The target is V-type ATP synthase subunit F from Ignicoccus: MEEGKVYVITDDITCPLFRLIGASVVRTKDPEETMKALKELIKRPDVAMVMVSYDVAVGKEEEIRNLAAEISKPVITLIPGRVHKPPKLDPNKVLLRALGFG

The starting design is a 93-residue helical minibinder: MSLKEQIEILLQLLKSFMESVVEKMEKKKKYGGIKKDEIKVIVKVLKKMIKKIFSEKKAKELEKILDQINDDEEEILKILAKIIKIVEKLEKS

Here is the predicted structure of the unmutated complex.
């Protein structure tokens, strides 16, 4: 079957926790290394998902978001780092939209 | 790192991952929406996180909610929002 690999690109010492969910970790120290690693992982047919920490994506966030929207495989997502976090989505706003309420 | 700290970090990762999926769905509207194969990968990862974070009973409950996901974007958003609310409730307890 198709137990596609999940990768996390990060500089975070929480690497053991990513392994608990079955993810492999690529440690990078800056956004340029991150883009190189991401582009290499995209080429691999056995990779189902790549999560990228905001901590190693500073200045490349929009480029990564555009790439994630353009391709379907692997699934690319940005995840909060220890220092850099996106503004949180308001879950009540998401629920109201999904339910059709105001 | 204690077990409690590990679970708290996994809960934050789970919630953040679901929020990033919602954001991804919004951005993908320009490209014909999220694909079924993308949804399948996302659900598999969510189930793995849930199984590591929650008791068997809670994990089964959340997985049943995830099994309702189809390719209707409004239904996906509703299901993700429901799970986010459940996870936020558990963070506070």
């Amino acid at each position: 079957m198709e137990e596609g690999k999940v990768y996390v690109i990060t500089d975070d010492i929480t690497c053991p926790l990513f392994r608990l969910i079955g993810a492999s970790v690529v440690r990078t120290k800056d956004p340029e290394e991150t883009m190189k690693a991401l582009k290499e992982l995209i080429k691999r047919p056995d990779v189902a998902m790549v999560m990228v920490s905001y901590d190693v994506a500073v200045g490349k966030e929009e480029e990564i978001r555009n790439l994630a929207a353009e391709i379907s495989k692997p699934v690319i997502t940005l995840i909060p780092g220890r220092v850099h976090k996106p503004p949180k989505l308001d879950p009540n706003k998401v629920l109201l939209r999904a339910l059709g309420f105001g | 790192m204690s077990l409690k700290e590990q679970i708290e970090i996994l809960l934050q990762l789970l919630k953040s991952f679901m929020e990033s999926v919602v954001e991804k769905m919004e951005k993908k509207k320009k490209y014909g929406g999220i694909k079924k194969d993308e949804i399948k990968v996302i659900v598999k990862v969510l189930k793995k996180m849930i199984k590591k974070i929650f008791s068997e009973k809670k994990a089964k409950e959340l997985e049943k909610i995830l099994d309702q996901i189809n390719d209707d974007e409004e239904e996906i958003l509703k299901i993700l929002a429901k799970i986010i609310k459940i996870v936020e409730k558990l963070e506070k307890s």

The site is largely hydrophobic. Binder helix 1 lies across target Leu17, Phe18 and a strand surface that includes Met49, Met51 and Ile79. Helix 2 covers target Leu20, Ile21, Met49 and Val75, while helix 4 meets the target helix running from Pro91 to Ala98. The binder loop after helix 1 rests against target Ala69.

All structures and binding effects here are computed, so however plausible, they remain unmeasured predictions. Each candidate adds binder mutations to the parent sequence, the best design up to that point.

For Glu19Asn with Lys29Met, the predicted effect on binding is strongly unfavorable. Binder position 19, in helix 1, touches target Leu89 either way, and loop position 29 has no lasting contact with either side chain. Nearby packing is rearranged, but the contacts do not explain so large a loss.

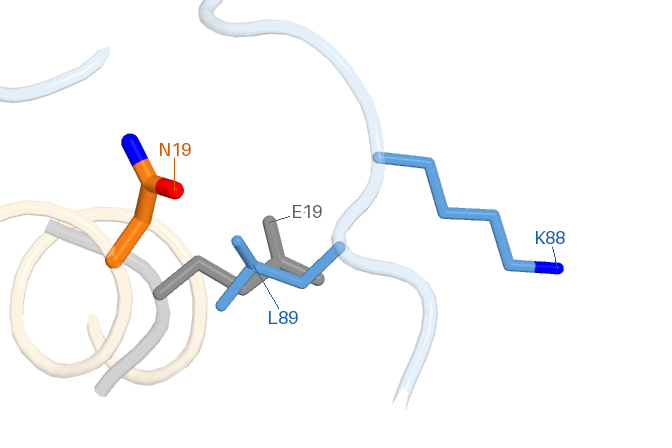
Glu19Asn beside target Lys88 and Leu89, with the old side chain gray, the new one orange and target residues blue. Each close-up shows one of several predicted models, with close polar atoms joined by dashes; a bond that most other predictions lack is treated as absent in the text.

If Lys44Arg and Lys52Val are introduced, the predicted verdict is improvement. In binder helix 2, Lys44 only grazes target Glu2, whereas Arg44 forms a salt bridge with target Glu3 and hydrogen-bonds to its backbone. Val52 takes over the lysine's contact with target Leu20, a suitable partner for a nonpolar side chain. Either mutation could contribute, and both enter the parent sequence.

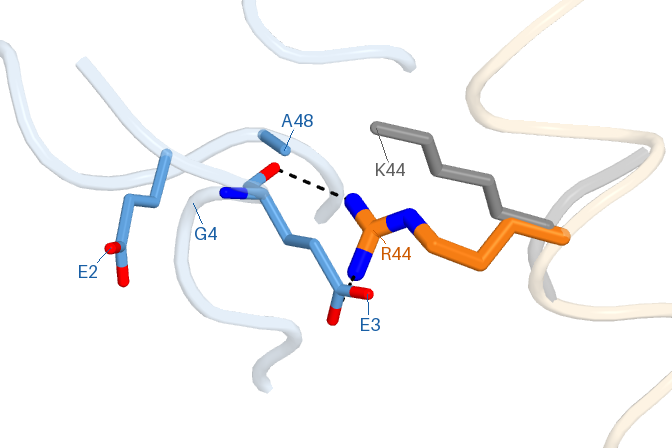
Lys44Arg with target Glu2, Glu3, Gly4 and Ala48.

Incorporating Phe17Tyr and Lys28Tyr is expected to reduce affinity sharply. In the parent, binder Phe17 sits on target Met49, Met51 and Thr77, and loop residue Lys28 hydrogen-bonds to the backbone of target Ala69 and Ile71. The candidate cannot be placed reliably on the target, so its new contacts are unknown.

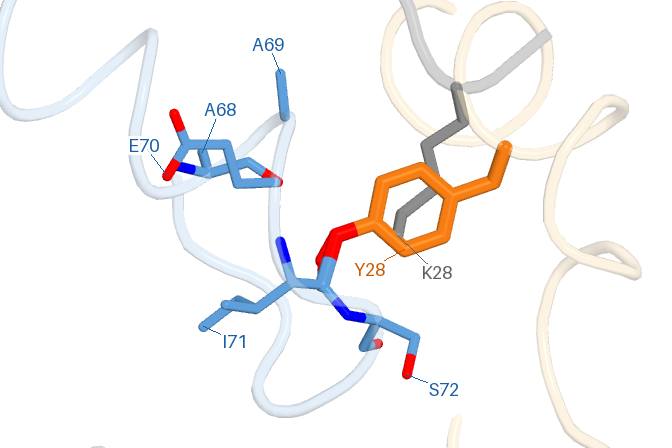
Lys28Tyr near target Ala69 and Ile71.

If Glu26Asp with Leu77Tyr is tested, it should come out about level with the parent in predicted binding. Asp26, in binder helix 1, preserves the salt bridge to target Arg97. Tyr77, in helix 4, extends the leucine's contact with target Ala98 to Val94 and Arg97, with no net benefit for the pair. Neither is kept.

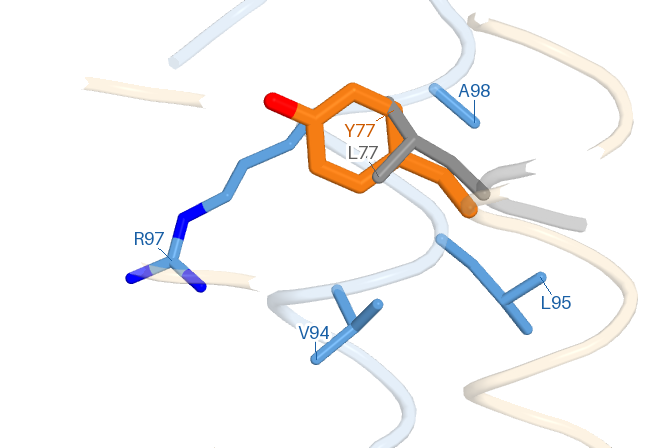
Leu77Tyr with target Val94, Leu95, Arg97 and Ala98.

Should the binder carry Lys48Phe and Ala81Ile, its computed affinity will fall. Phe48, in helix 2, meets target Ile21 just as the lysine does. Ile81 presses on target Pro91, Val94 and Leu95, which alanine hardly reaches, but binder Ile84 and Lys85 lose Pro91. The added bulk may displace its neighbors.

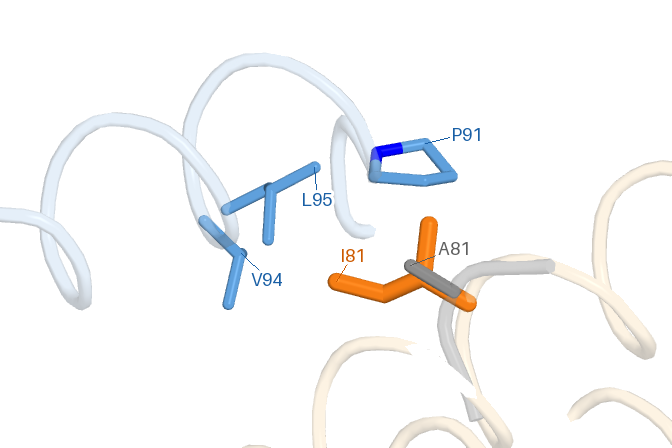
Ala81Ile against target Pro91, Val94 and Leu95.

Arg44Pro with Ile84Ser has an unfavorable predicted effect. Binder Pro44 gives up the salt bridge and hydrogen bond to target Glu3, and proline generally strains a helix. Ser84, in helix 4, offers target Pro91 less nonpolar surface than isoleucine. The binder also shifts position.

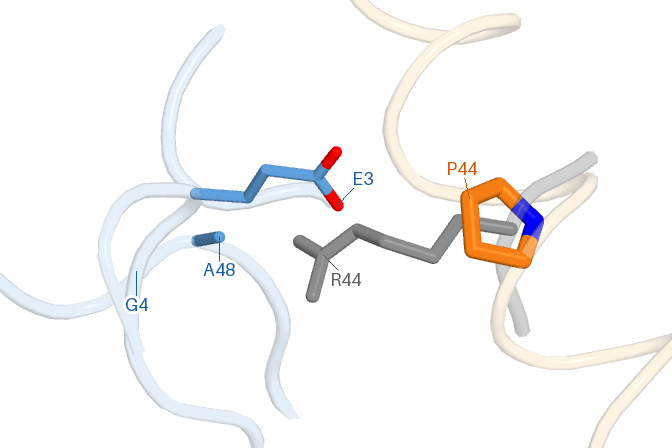
Arg44Pro near target Glu3, Gly4 and Ala48.

With Glu19Asn and Tyr31His, the modelled verdict is impairment. In the current parent, binder Glu19 hydrogen-bonds to the backbone of target Leu89, and the shorter asparagine loses that bond. His31, in the binder loop, retains the tyrosine's contacts with target Ala69 and Glu70.

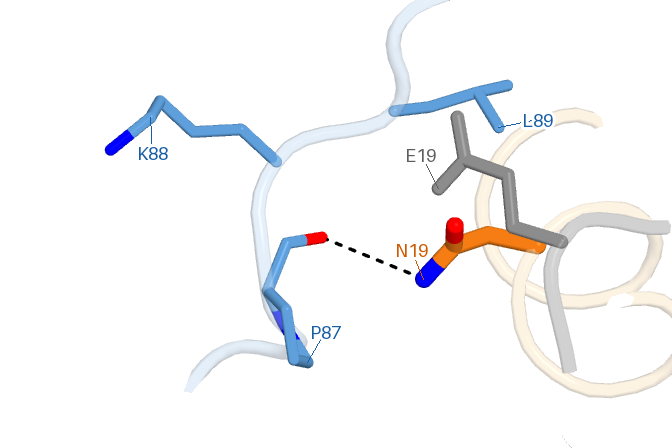
Glu19Asn beside target Pro87, Lys88 and Leu89.

Incorporating Glu26Ile and Arg44Gln is predicted to lower affinity. Binder positions 26 and 44 still touch target Arg97 and Glu3 respectively, but both salt bridges disappear, along with the backbone bond to Glu3. These partners seem to need an opposite charge as well as contact.

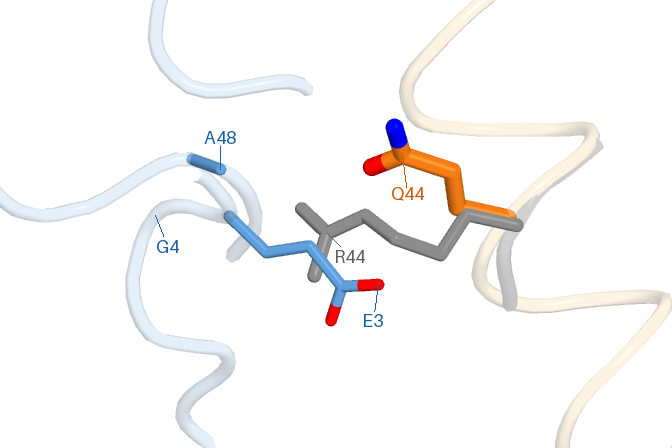
Arg44Gln near target Glu3, Gly4 and Ala48.

Lys48Ile with Val52Met should trail the parent in computed binding. These helix 2 positions keep their partners, target Ile21 and Leu20, while binder Glu19 loses its backbone bond to target Leu89. The local contacts offer no clear explanation.

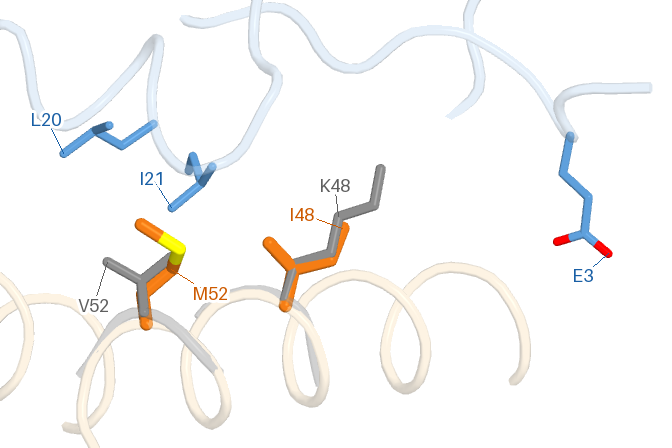
Lys48Ile and Val52Met with target Glu3, Leu20 and Ile21.

Should the binder carry Lys28Pro and Glu38His, its predicted affinity will drop steeply. Proline cannot donate hydrogen bonds, and the binder loop loses those from Lys28 to target Ala69 and Ile71. Binder Lys27 also loses its salt bridge to target Glu62. His38, in helix 2, gains a backbone bond to target Ser72, apparently too little to compensate.

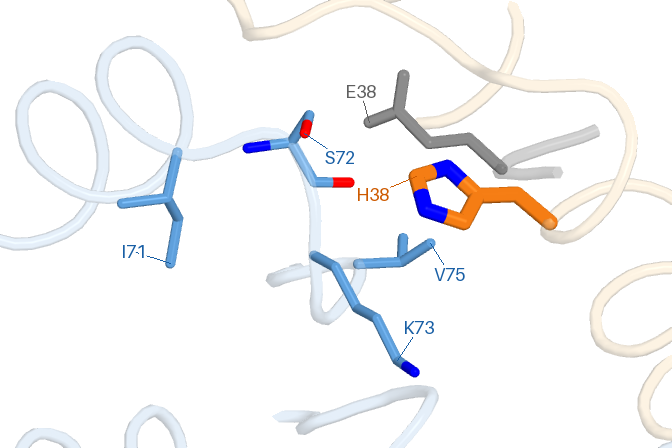
Glu38His beside target Ser72 and Val75.

The predicted effect of Glu26Met with Lys28Val is unfavorable. Binder Met26 touches target Arg97 without a salt bridge, and Val28 touches target Ala69 without the backbone bonds. Losing these polar links is the likely cost.

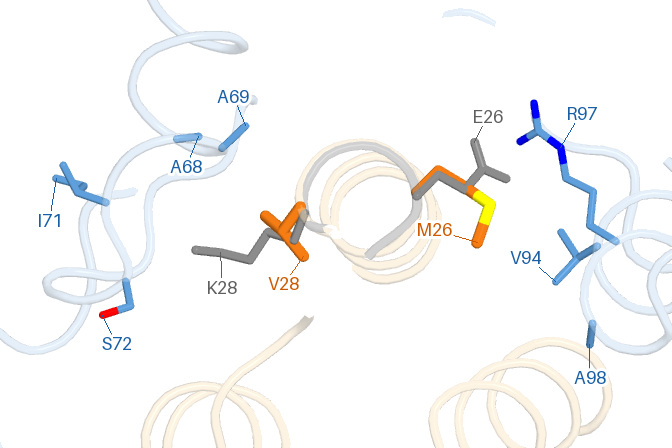
Lys28Val and Glu26Met near target Ala69, Ile71 and Arg97.

If Glu38Gln and Met49Phe are introduced, the computed verdict is improvement. Binder Gln38 keeps its contacts with target Ser72 and Val75 and adds a hydrogen bond to the Ser72 backbone. In the same helix, Met49 reaches only target Ile21, whereas Phe49 spans Leu17, Ile21 and Met51, plausibly filling that hydrophobic patch better. The binder resettles, bringing its Met1 to target Cys15, Glu8 to target Lys85 and Ile9 to target Phe18. Credit cannot be divided between the mutations, and both join the parent sequence.

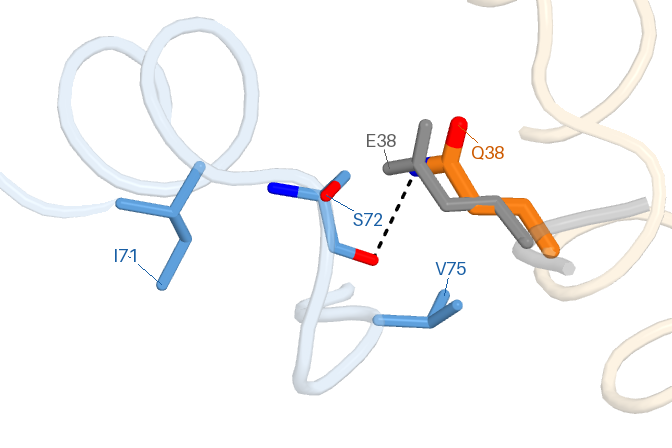
Glu38Gln with target Ile71, Ser72 and Val75.

Incorporating Ile9Phe and Lys48Met is expected to weaken binding. In binder helix 1, Phe9 trades target Phe18 for Thr14, Leu17, Gly81 and Arg82. Met48 extends beyond target Ile21 to Gly22 and Ala23. Both touch more residues, but the binder moves, losing the contacts of its Met1 and Glu8.

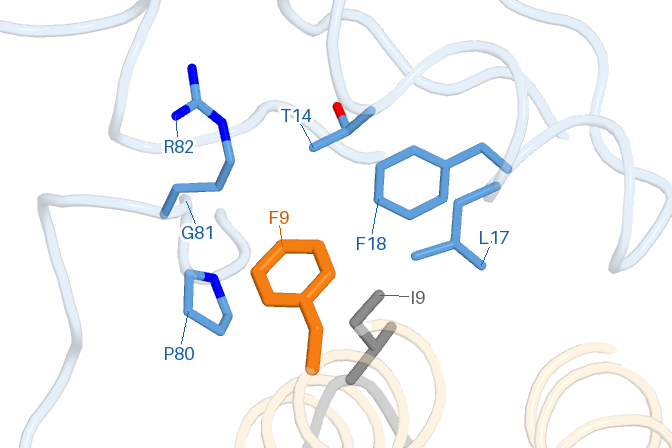
Ile9Phe near target Leu17, Phe18 and Arg82, with the old binder overlaid on the new pose.

Ile9Phe with Ser20Glu should finish far behind the parent in predicted binding. Binder Phe9 now rests on target Leu17. Ser20, in helix 1, has no persistent partner, whereas Glu20 hydrogen-bonds to target Tyr54, pairs with Arg65 and touches Leu78. Binder Met1 and Glu8 again disengage, so the new bonds may come at the expense of overall fit.

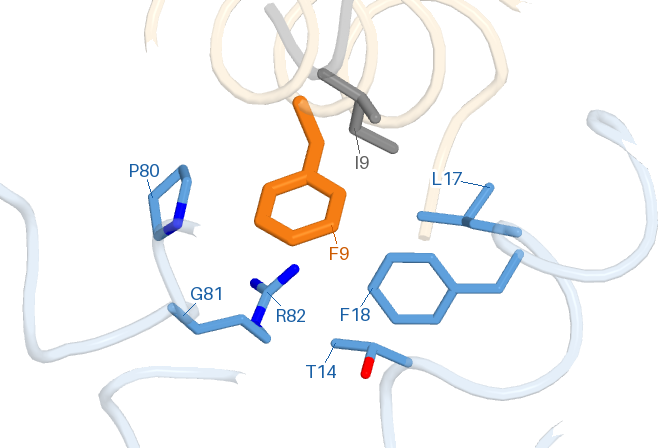
Ile9Phe near target Leu17 and Phe18, with the old binder overlaid on the new pose.

Should the binder carry Lys24Arg and Glu26Lys, its modelled affinity will fall a long way. In helix 1, Lys24 only brushes target Ala69, while Arg24 bonds to the backbone of target Ala68. Lys26, however, removes the salt bridge to target Arg97, and the binder shifts.

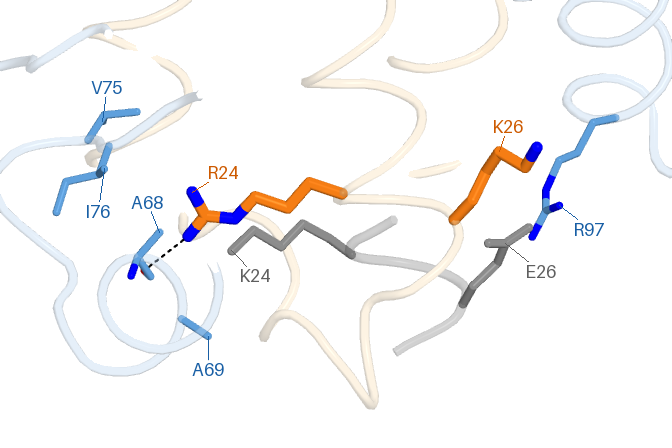
Lys24Arg and Glu26Lys near target Ala68 and Arg97, with the old binder overlaid on the new pose.

For Glu26Lys with Lys48Met, the predicted effect is strongly unfavorable. Binder Met48 again reaches target Gly22 and Ala23, while Lys26 puts a positive charge beside target Arg97. Both candidates with this charge reversal suffer heavily, which suggests repulsion, although neither isolates it.

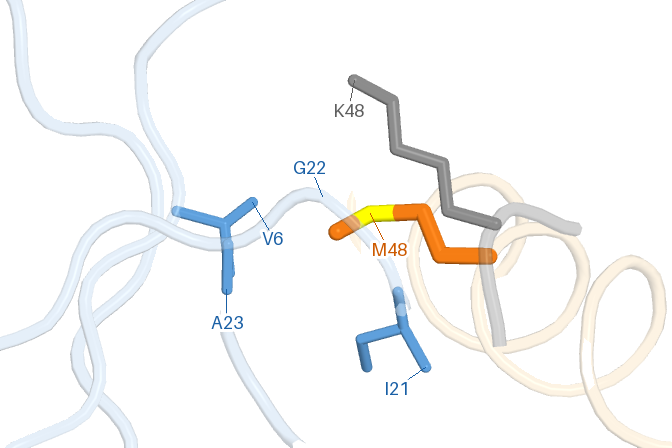
Lys48Met with target Val6, Ile21, Gly22 and Ala23.

With Ser20Glu and Lys48Met, the computed verdict is impairment. Binder Glu20 again engages target Tyr54, Arg65 and Leu78, and Met48 adds target Val6, Gly22 and Ala23. Yet binder Met1, Glu8 and Ile9 lose their parental partners, perhaps outweighing those gains.

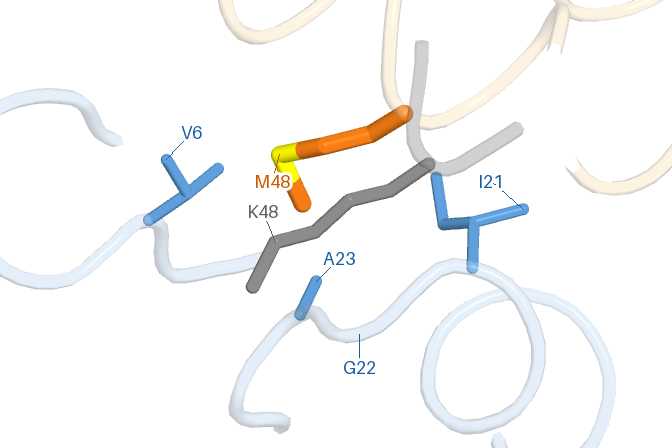
Lys48Met among target Val6, Ile21, Gly22 and Ala23.

Incorporating Leu13Val and Ile86Leu is predicted to reduce affinity. In binder helix 1, Leu13 touches target Met51 and Ile79. The shorter valine keeps Ile79 but exchanges Met51 for Phe18 and Pro80 as the binder moves, suggesting that reach matters here. Position 86, in helix 4, stays off the interface.

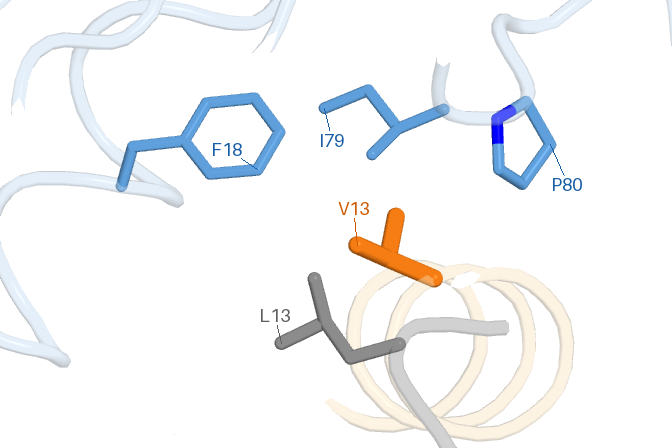
Leu13Val near target Phe18, Ile79 and Pro80, with the old binder overlaid on the new pose.

The best design carries Glu38Gln, Lys44Arg, Met49Phe and Lys52Val, and is predicted to bind far better than the start, with a confidently modelled interface: MSLKEQIEILLQLLKSFMESVVEKMEKKKKYGGIKKDQIKVIVRVLKKFIKVIFSEKKAKELEKILDQINDDEEEILKILAKIIKIVEKLEKS

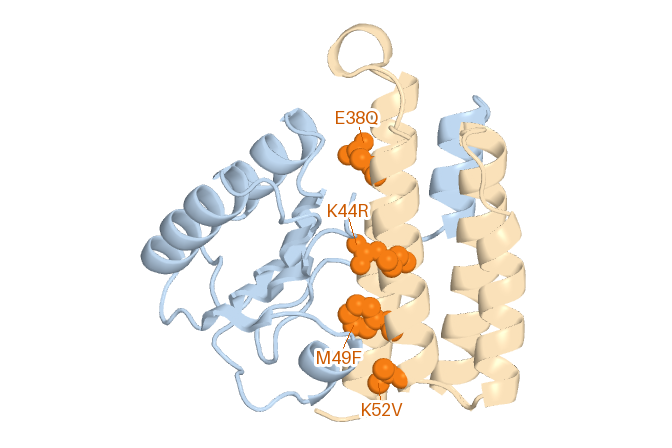
The final complex, with the target pale blue, the binder pale orange and side chains that differ from the start as orange spheres.

Because mutations come in pairs, preferences at single positions are inferences. The predictions favor a hydrophobic center: binder Phe49 against target Leu17, Ile21 and Met51, a compact Val52 against target Leu20, and binder Ile9 and Leu13 against target Phe18, Met51 and Ile79. Binder Val41 and Val45 cover target Met49, and Ile84 covers target Pro91.

Around that center, they favor matched polar partners: binder Arg44 for target Glu3, an acid at binder position 26 for target Arg97, binder Glu8 for target Lys85, and binder Gln38 for the target's Ser72 backbone. They also favor keeping binder Glu19, Lys28 and Lys48, although Lys28 has no steady contact in the final model. They disfavor a positive charge facing target Arg97, proline at binder position 28 or 44, and larger side chains at 9, 20 or 81, whose added contacts come with losses elsewhere.